Nanobody variants against a RimI-like enzyme

The target was a ribosomal protein S18 acetylase RimI-like enzyme from Actinomycetota.

Target sequence: MTAIPSPVAREEVRVRPRRPADVAPLGEVLAAQQPASGYPHRWPLPYPVAEFVVRADEEAAWVAEVAGRPVGHVSVTTVRDDRHGAIWSAGSGRPVAELGCVSVLFVAPDVQGRGVGGLLLDTAVAHLRSTGRTPVLDVDRHDGVAHAVYLHKGWRVVGEARFEWQHPGAPPARMLVLP

Starting nanobody, numbered sequentially along the chain: QVQLVETGGGLVQPGGSLRLSCTASGFTFKDYFMNWVRQAPGKGLEWLSGISPRGRYIFYADSVKGRFTISRDNAKNTLYLQMNSLQPDDTAVYFCAKLGSISKGSSLPDVEKIYWGQGTQVTVSS

Co-folded model of the target and the binder:
Amino acid sequence: MTAIPSPVAREEVRVRPRRPADVAPLGEVLAAQQPASGYPHRWPLPYPVAEFVVRADEEAAWVAEVAGRPVGHVSVTTVRDDRHGAIWSAGSGRPVAELGCVSVLFVAPDVQGRGVGGLLLDTAVAHLRSTGRTPVLDVDRHDGVAHAVYLHKGWRVVGEARFEWQHPGAPPARMLVLP
Amino acid sequence: QVQLVETGGGLVQPGGSLRLSCTASGFTFKDYFMNWVRQAPGKGLEWLSGISPRGRYIFYADSVKGRFTISRDNAKNTLYLQMNSLQPDDTAVYFCAKLGSISKGSSLPDVEKIYWGQGTQVTVSS
Repeated sequence: MTAIPSPVAREEVRVRPRRPADVAPLGEVLAAQQPASGYPHRWPLPYPVAEFVVRADEEAAWVAEVAGRPVGHVSVTTVRDDRHGAIWSAGSGRPVAELGCVSVLFVAPDVQGRGVGGLLLDTAVAHLRSTGRTPVLDVDRHDGVAHAVYLHKGWRVVGEARFEWQHPGAPPARMLVLP
Repeated sequence: QVQLVETGGGLVQPGGSLRLSCTASGFTFKDYFMNWVRQAPGKGLEWLSGISPRGRYIFYADSVKGRFTISRDNAKNTLYLQMNSLQPDDTAVYFCAKLGSISKGSSLPDVEKIYWGQGTQVTVSS
């Protein structure tokens, strides 16, 4: 009854921990997808792209790959005890130390619409849950589709805040928690 | 208060070597990426190399790859740049640098702030 996947099907998408060798190709993916997504909001970056991908405060990071080629990324970063962390803490009912932020989520243009972003998001969430943390994130208001996907997946808006990387005329980013 | 102090520059002949040091204070050094950047006379800044907090991720500009080696000693709050096979085009002021916070999921009051040392001069000539 169970179908055996073909060799082609097994070359579709795999998610695994990020390795140092992935960083250069991921930087290329970030650049390629930026014009359409607007992520990162500030582009070009005033510092090396690799330092956007690899965060000093990251706890874990994963890559989606197709036939050995990196096509997507997600990481989990520390939530700091600051103004933004306070908003997530209040909205979740959990102290900042029990939160974890889903960060640096992006996918290559040629795999968009194939559920790769959702798979990466689910991977980061599963990691946070396995360590007793409540997932949080922020989302720019310009991408209503991404926001609707988060709400459909059970994410709740707990506040809004302006981040210094935003243009002065942009609306505040939404801050979400996954209860 | 973040302070970065570069030392080890000087005059060297083509083909020579130098080792630069950067001593850091005013922040938890082991928690941050650290970088080397240079500025040649009349030129803009060139980002040469970066190293992650525990040294797992290391990056080099193509202009120095294979000749320069970045390293760090977290116990001494010190960043190093070993420069080999130096050429006249390597003449510049060399700075170490750290980024402020750029985390997507936390406050970003100075996400674009870059902290620099005073620099150390490297001159490569006969």

All structures and rankings here were predicted by computation, and none was checked by experiment.

The first mutant, I102G in CDR3, ranked far below the starting design, which served as the reference. Binder Ile102 had made no consistent contact with the target, yet the glycine version could not be placed with confidence. The contacts did not explain the drop; the branched side chain may have helped hold the loop in shape.

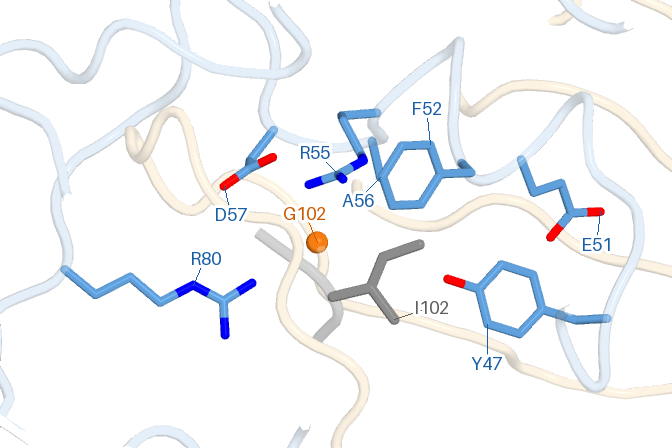
I102G laid onto the reference pose near target Arg55, Ala56, Asp57 and Arg80, with the old side chain gray, the new one orange and target residues blue. These views use one predicted model apiece and draw its polar contacts as dashes; the discussion ignores those that don't recur across predictions.

Y57W, in CDR2, also scored far below the reference. Binder Tyr57 had hydrogen-bonded to target Arg18 and rested against that residue, Pro20, Val23 and Val54. Tryptophan gave no reliable binding geometry, perhaps because its larger ring could not reproduce that mix of polar and nonpolar contacts.

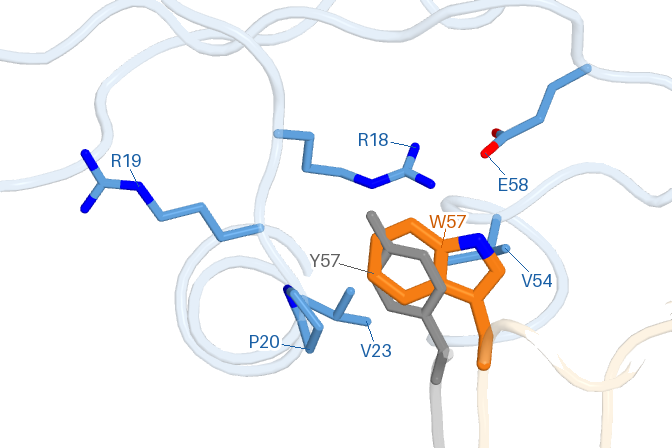
Y57W beside target Arg18, Pro20, Val23 and Val54.

With Y57S, the design came out far behind in the prediction, and its position on the target was uncertain. Serine kept a hydroxyl, but was probably too short to reach target Arg18 or cover the neighboring nonpolar patch.

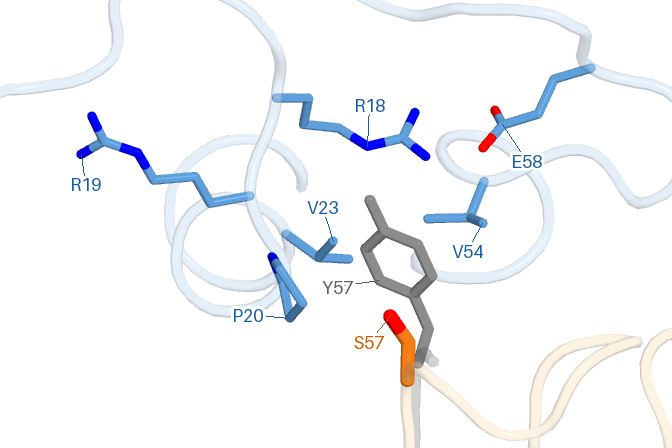
Y57S laid onto the reference pose, with target Arg18, Pro20, Val23 and Val54.

F59V, also in CDR2, ranked much lower than the reference. Binder Phe59 had lain against target Val23 and Ala50, whereas the mutant yielded no dependable complex. Since valine is also hydrophobic, the ring's reach and breadth seemed to matter.

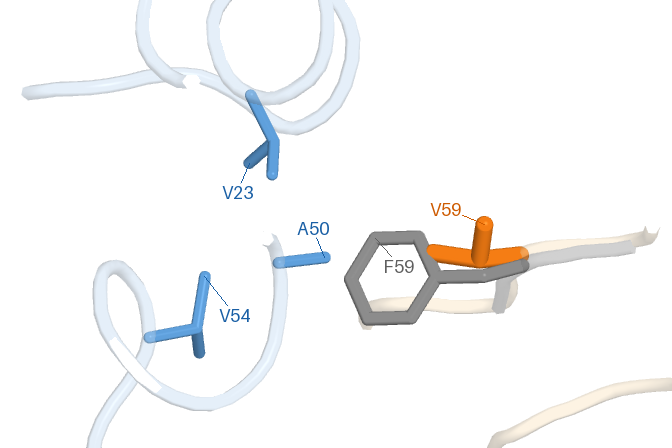
F59V overlaid on the reference pose near target Val23, Ala50 and Val54.

The Y57A mutant scored far below the reference and could not be confidently positioned. A methyl group offered no hydrogen bond to target Arg18 and little surface for Pro20, Val23 and Val54, so it presumably gave up both of the tyrosine's roles.

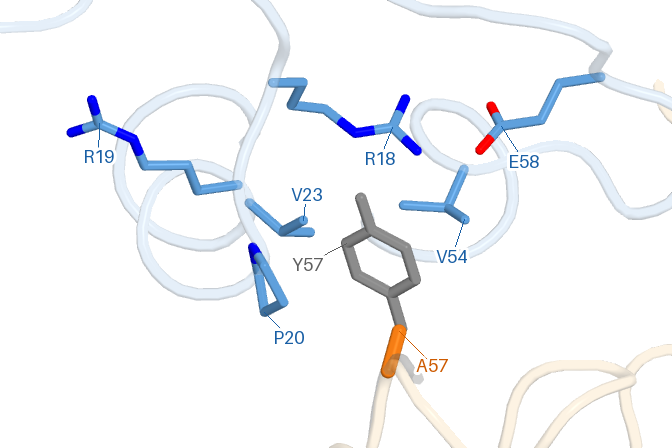
Y57A overlaid on the reference pose near target Arg18, Pro20, Val23 and Val54.

In CDR3, G105M ranked lower than the reference. Binder Gly105 had only grazed target Trp88, Cys101, Ser103 and Asp138, and with methionine the model found no convincing arrangement. There may have been too little room for a long side chain, or the loop may have needed glycine's backbone freedom.

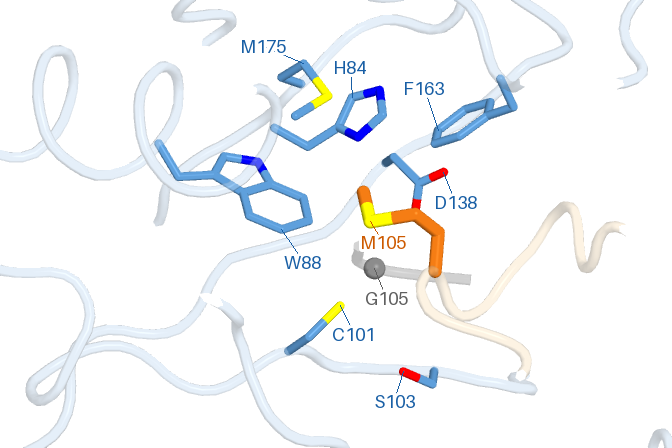
G105M among target Trp88, Cys101, Ser103 and Asp138.

The CDR2 mutation P53Q came out far behind in the prediction. Binder Pro53 had sat against target Ala56, and the glutamine mutant's placement was unreliable. Exchanging a rigid ring for a flexible polar chain plausibly disturbed both that small nonpolar contact and the loop carrying binder Tyr57.

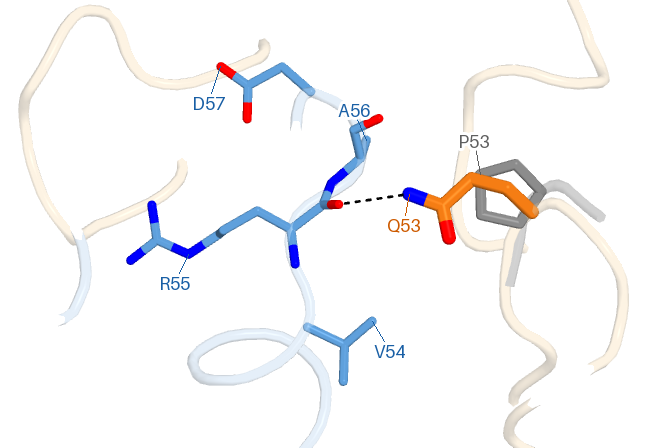
P53Q next to target Val54, Arg55, Ala56 and Asp57.

Y57F ranked far lower than the reference, again without a trustworthy model of the complex. Phenylalanine retained the ring and lacked only the hydroxyl. This suggested that the hydrogen bond to target Arg18 was important and that an aromatic ring alone was insufficient.

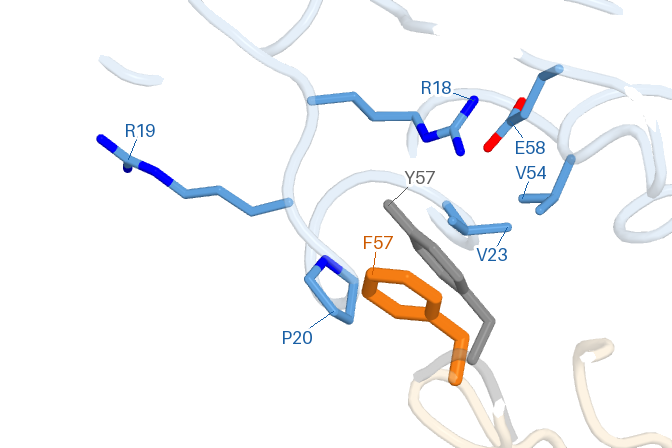
Y57F laid onto the reference pose beside target Arg18, Pro20, Val23 and Val54.

K104G, in CDR3, scored above the starting design and became the new reference. Binder Lys104 had made only glancing contact with target Asp138 and Phe163, while Gly104 formed a backbone hydrogen bond to target Asp57. The lysine had apparently contributed little, and glycine may have let the main chain turn toward a new partner.

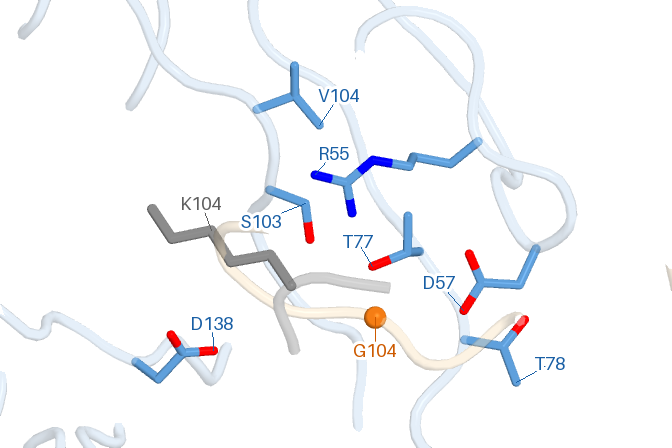
K104G with target Arg55, Asp57 and Asp138.

Added to that design, I114F in CDR3 ranked lower and was not kept. Binder Ile114 had just brushed target Pro46, and phenylalanine reached target Tyr47. Elsewhere, however, binder Asn35 lost its hydrogen bond to target Glu51, and the backbone of binder Ser106 lost its bond to target Tyr39. Accommodating the ring may have shifted the binder at the expense of those polar contacts.

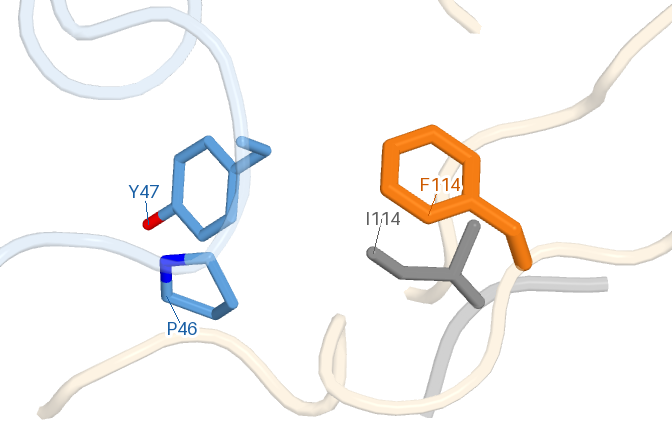
I114F near target Pro46 and Tyr47.

The prediction put S106M, another CDR3 mutation, behind the reference. Binder Ser106 had hydrogen-bonded to target Tyr39 and Asp138 through its backbone, and to Asp138 through its hydroxyl. Methionine kept the backbone bond to Asp138 and leaned against target Ser103 and Leu105, but the added packing apparently did not repay the lost hydrogen bonds.

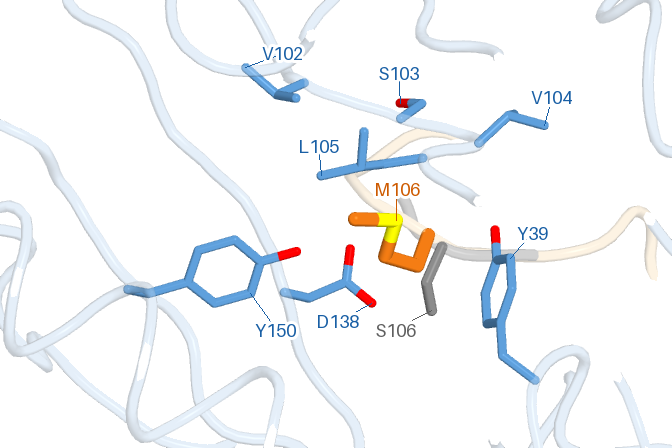
S106M among target Tyr39, Ser103, Leu105 and Asp138.

F33W, in CDR1, came out ahead in the prediction and joined K104G in the reference. Binder Phe33 had contacted target Glu51, Val54 and Ala56. Tryptophan preserved those contacts, extended to Ala50 and hydrogen-bonded to the backbone of Val54, so its broader ring and indole NH probably both helped. Elsewhere, binder Ser106 gained contact with target Ser103 and binder Leu108 with target His41, while binder Gly105 lost a backbone hydrogen bond to target Ser103.

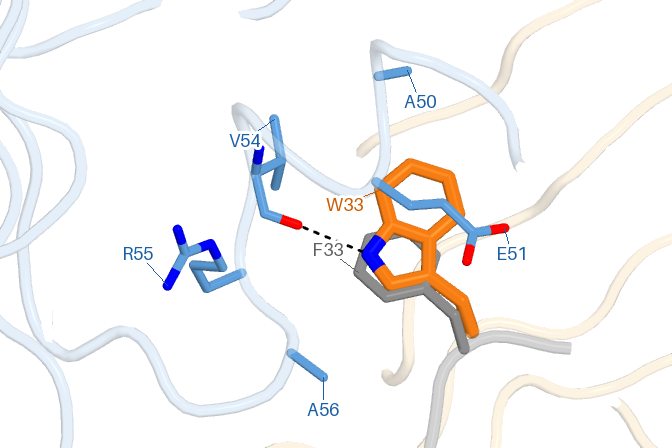
F33W beside target Ala50, Glu51, Val54 and Ala56.

Against this reference, Y57M ranked much lower. Methionine still touched target Pro20 and Val23, but no longer engaged Arg18 or Val54. Other contacts shifted in both directions: binder Phe59, for example, traded target Pro48 for Val23, and binder Trp33 lost target Ala50. A flexible hydrophobic chain seemed to do only part of the tyrosine's job.

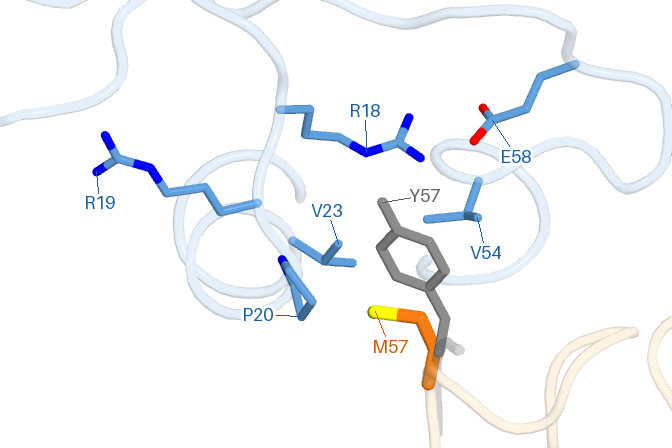
Y57M with target Arg18, Pro20, Val23 and Val54.

Y57E scored far below the reference as well. Glutamate formed a salt bridge with target Arg18 and stayed against Val54, but gave up Pro20 and Val23 and brought its charge close to target Glu58. In CDR3, Ser107 gained a backbone hydrogen bond to target Arg55, while binder Ser106 lost its bond to target Tyr39 and binder Asp110 left target Trp165. Pairing with the arginine apparently could not offset the lost contacts and likely repulsion.

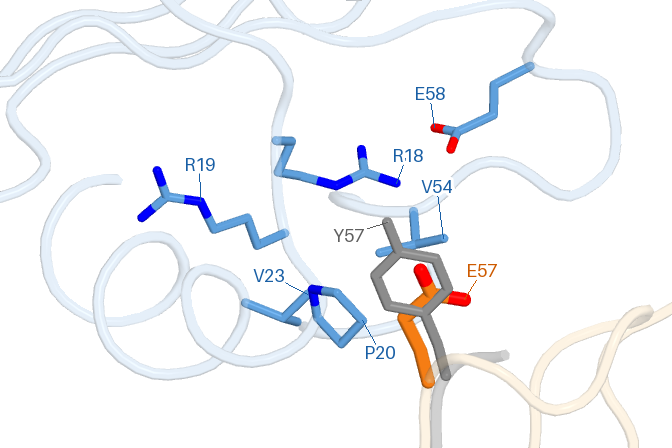
Y57E near target Arg18, Val54 and Glu58.

The CDR3 mutant L108D ranked higher than the reference and replaced it. Binder Leu108 had nestled among target Pro40, His41, Arg42, Phe52 and Trp165, with a backbone hydrogen bond to Trp165. Aspartate lost that bond and the Pro40 and His41 contacts, but remained against Phe52 and Trp165 while forming a salt bridge with Arg42 and a hydrogen bond to Tyr47. A carboxylate seemed to suit these polar partners, which leucine's side chain could not satisfy. Binder Ile102, Gly105 and Ser107 also gained contacts with target Ala56, Arg55 and Trp165, respectively, while binder Leu99 lost target Glu51.

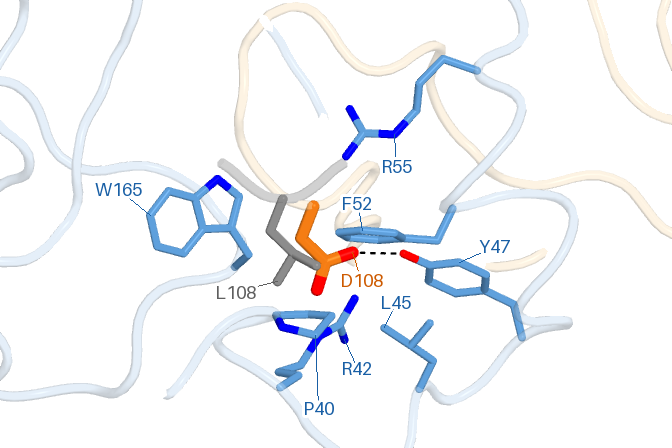
L108D among target Arg42, Tyr47, Phe52 and Trp165.

The best design overall carried F33W, K104G and L108D. It ranked far higher than the start, and its interface was predicted with confidence.

Final sequence: QVQLVETGGGLVQPGGSLRLSCTASGFTFKDYWMNWVRQAPGKGLEWLSGISPRGRYIFYADSVKGRFTISRDNAKNTLYLQMNSLQPDDTAVYFCAKLGSISGGSSDPDVEKIYWGQGTQVTVSS

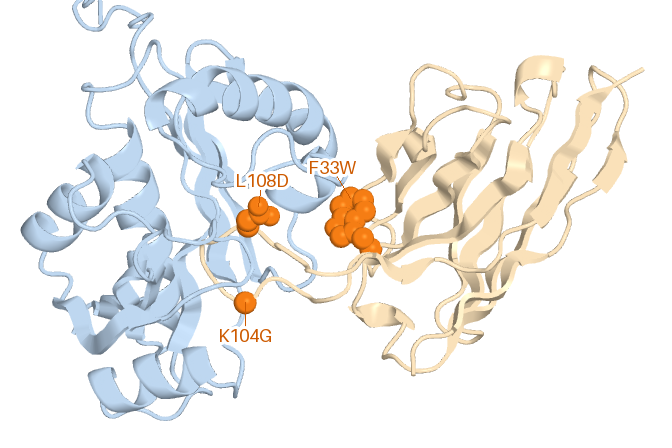
The whole final complex, with the target pale blue, the binder pale orange and the side chains that differ from the start as orange spheres.

In CDR1 and CDR2, the predictions favored rings over the target's small nonpolar residues, especially rings that also supplied a hydrogen bond. Binder Tyr57 covered target Pro20, Val23 and Val54 while bonding to Arg18, and every replacement tried ranked far lower. Position 33 did better as tryptophan, bonded to the backbone of target Val54. Binder Phe59 near target Ala50 and binder Pro53 against target Ala56 were each strongly preferred to the single alternative tested.

In CDR3, the predictions favored isoleucine at 102, glycine at 104 and 105, serine at 106 for hydrogen bonds to target Tyr39 and Asp138, and aspartate at 108 facing target Arg42 and Tyr47. They argued against trimming binder Phe59 or Ile102, against a long side chain at 105, and against extra hydrophobic bulk at 106 or 114, where new packing came with the loss of hydrogen bonds.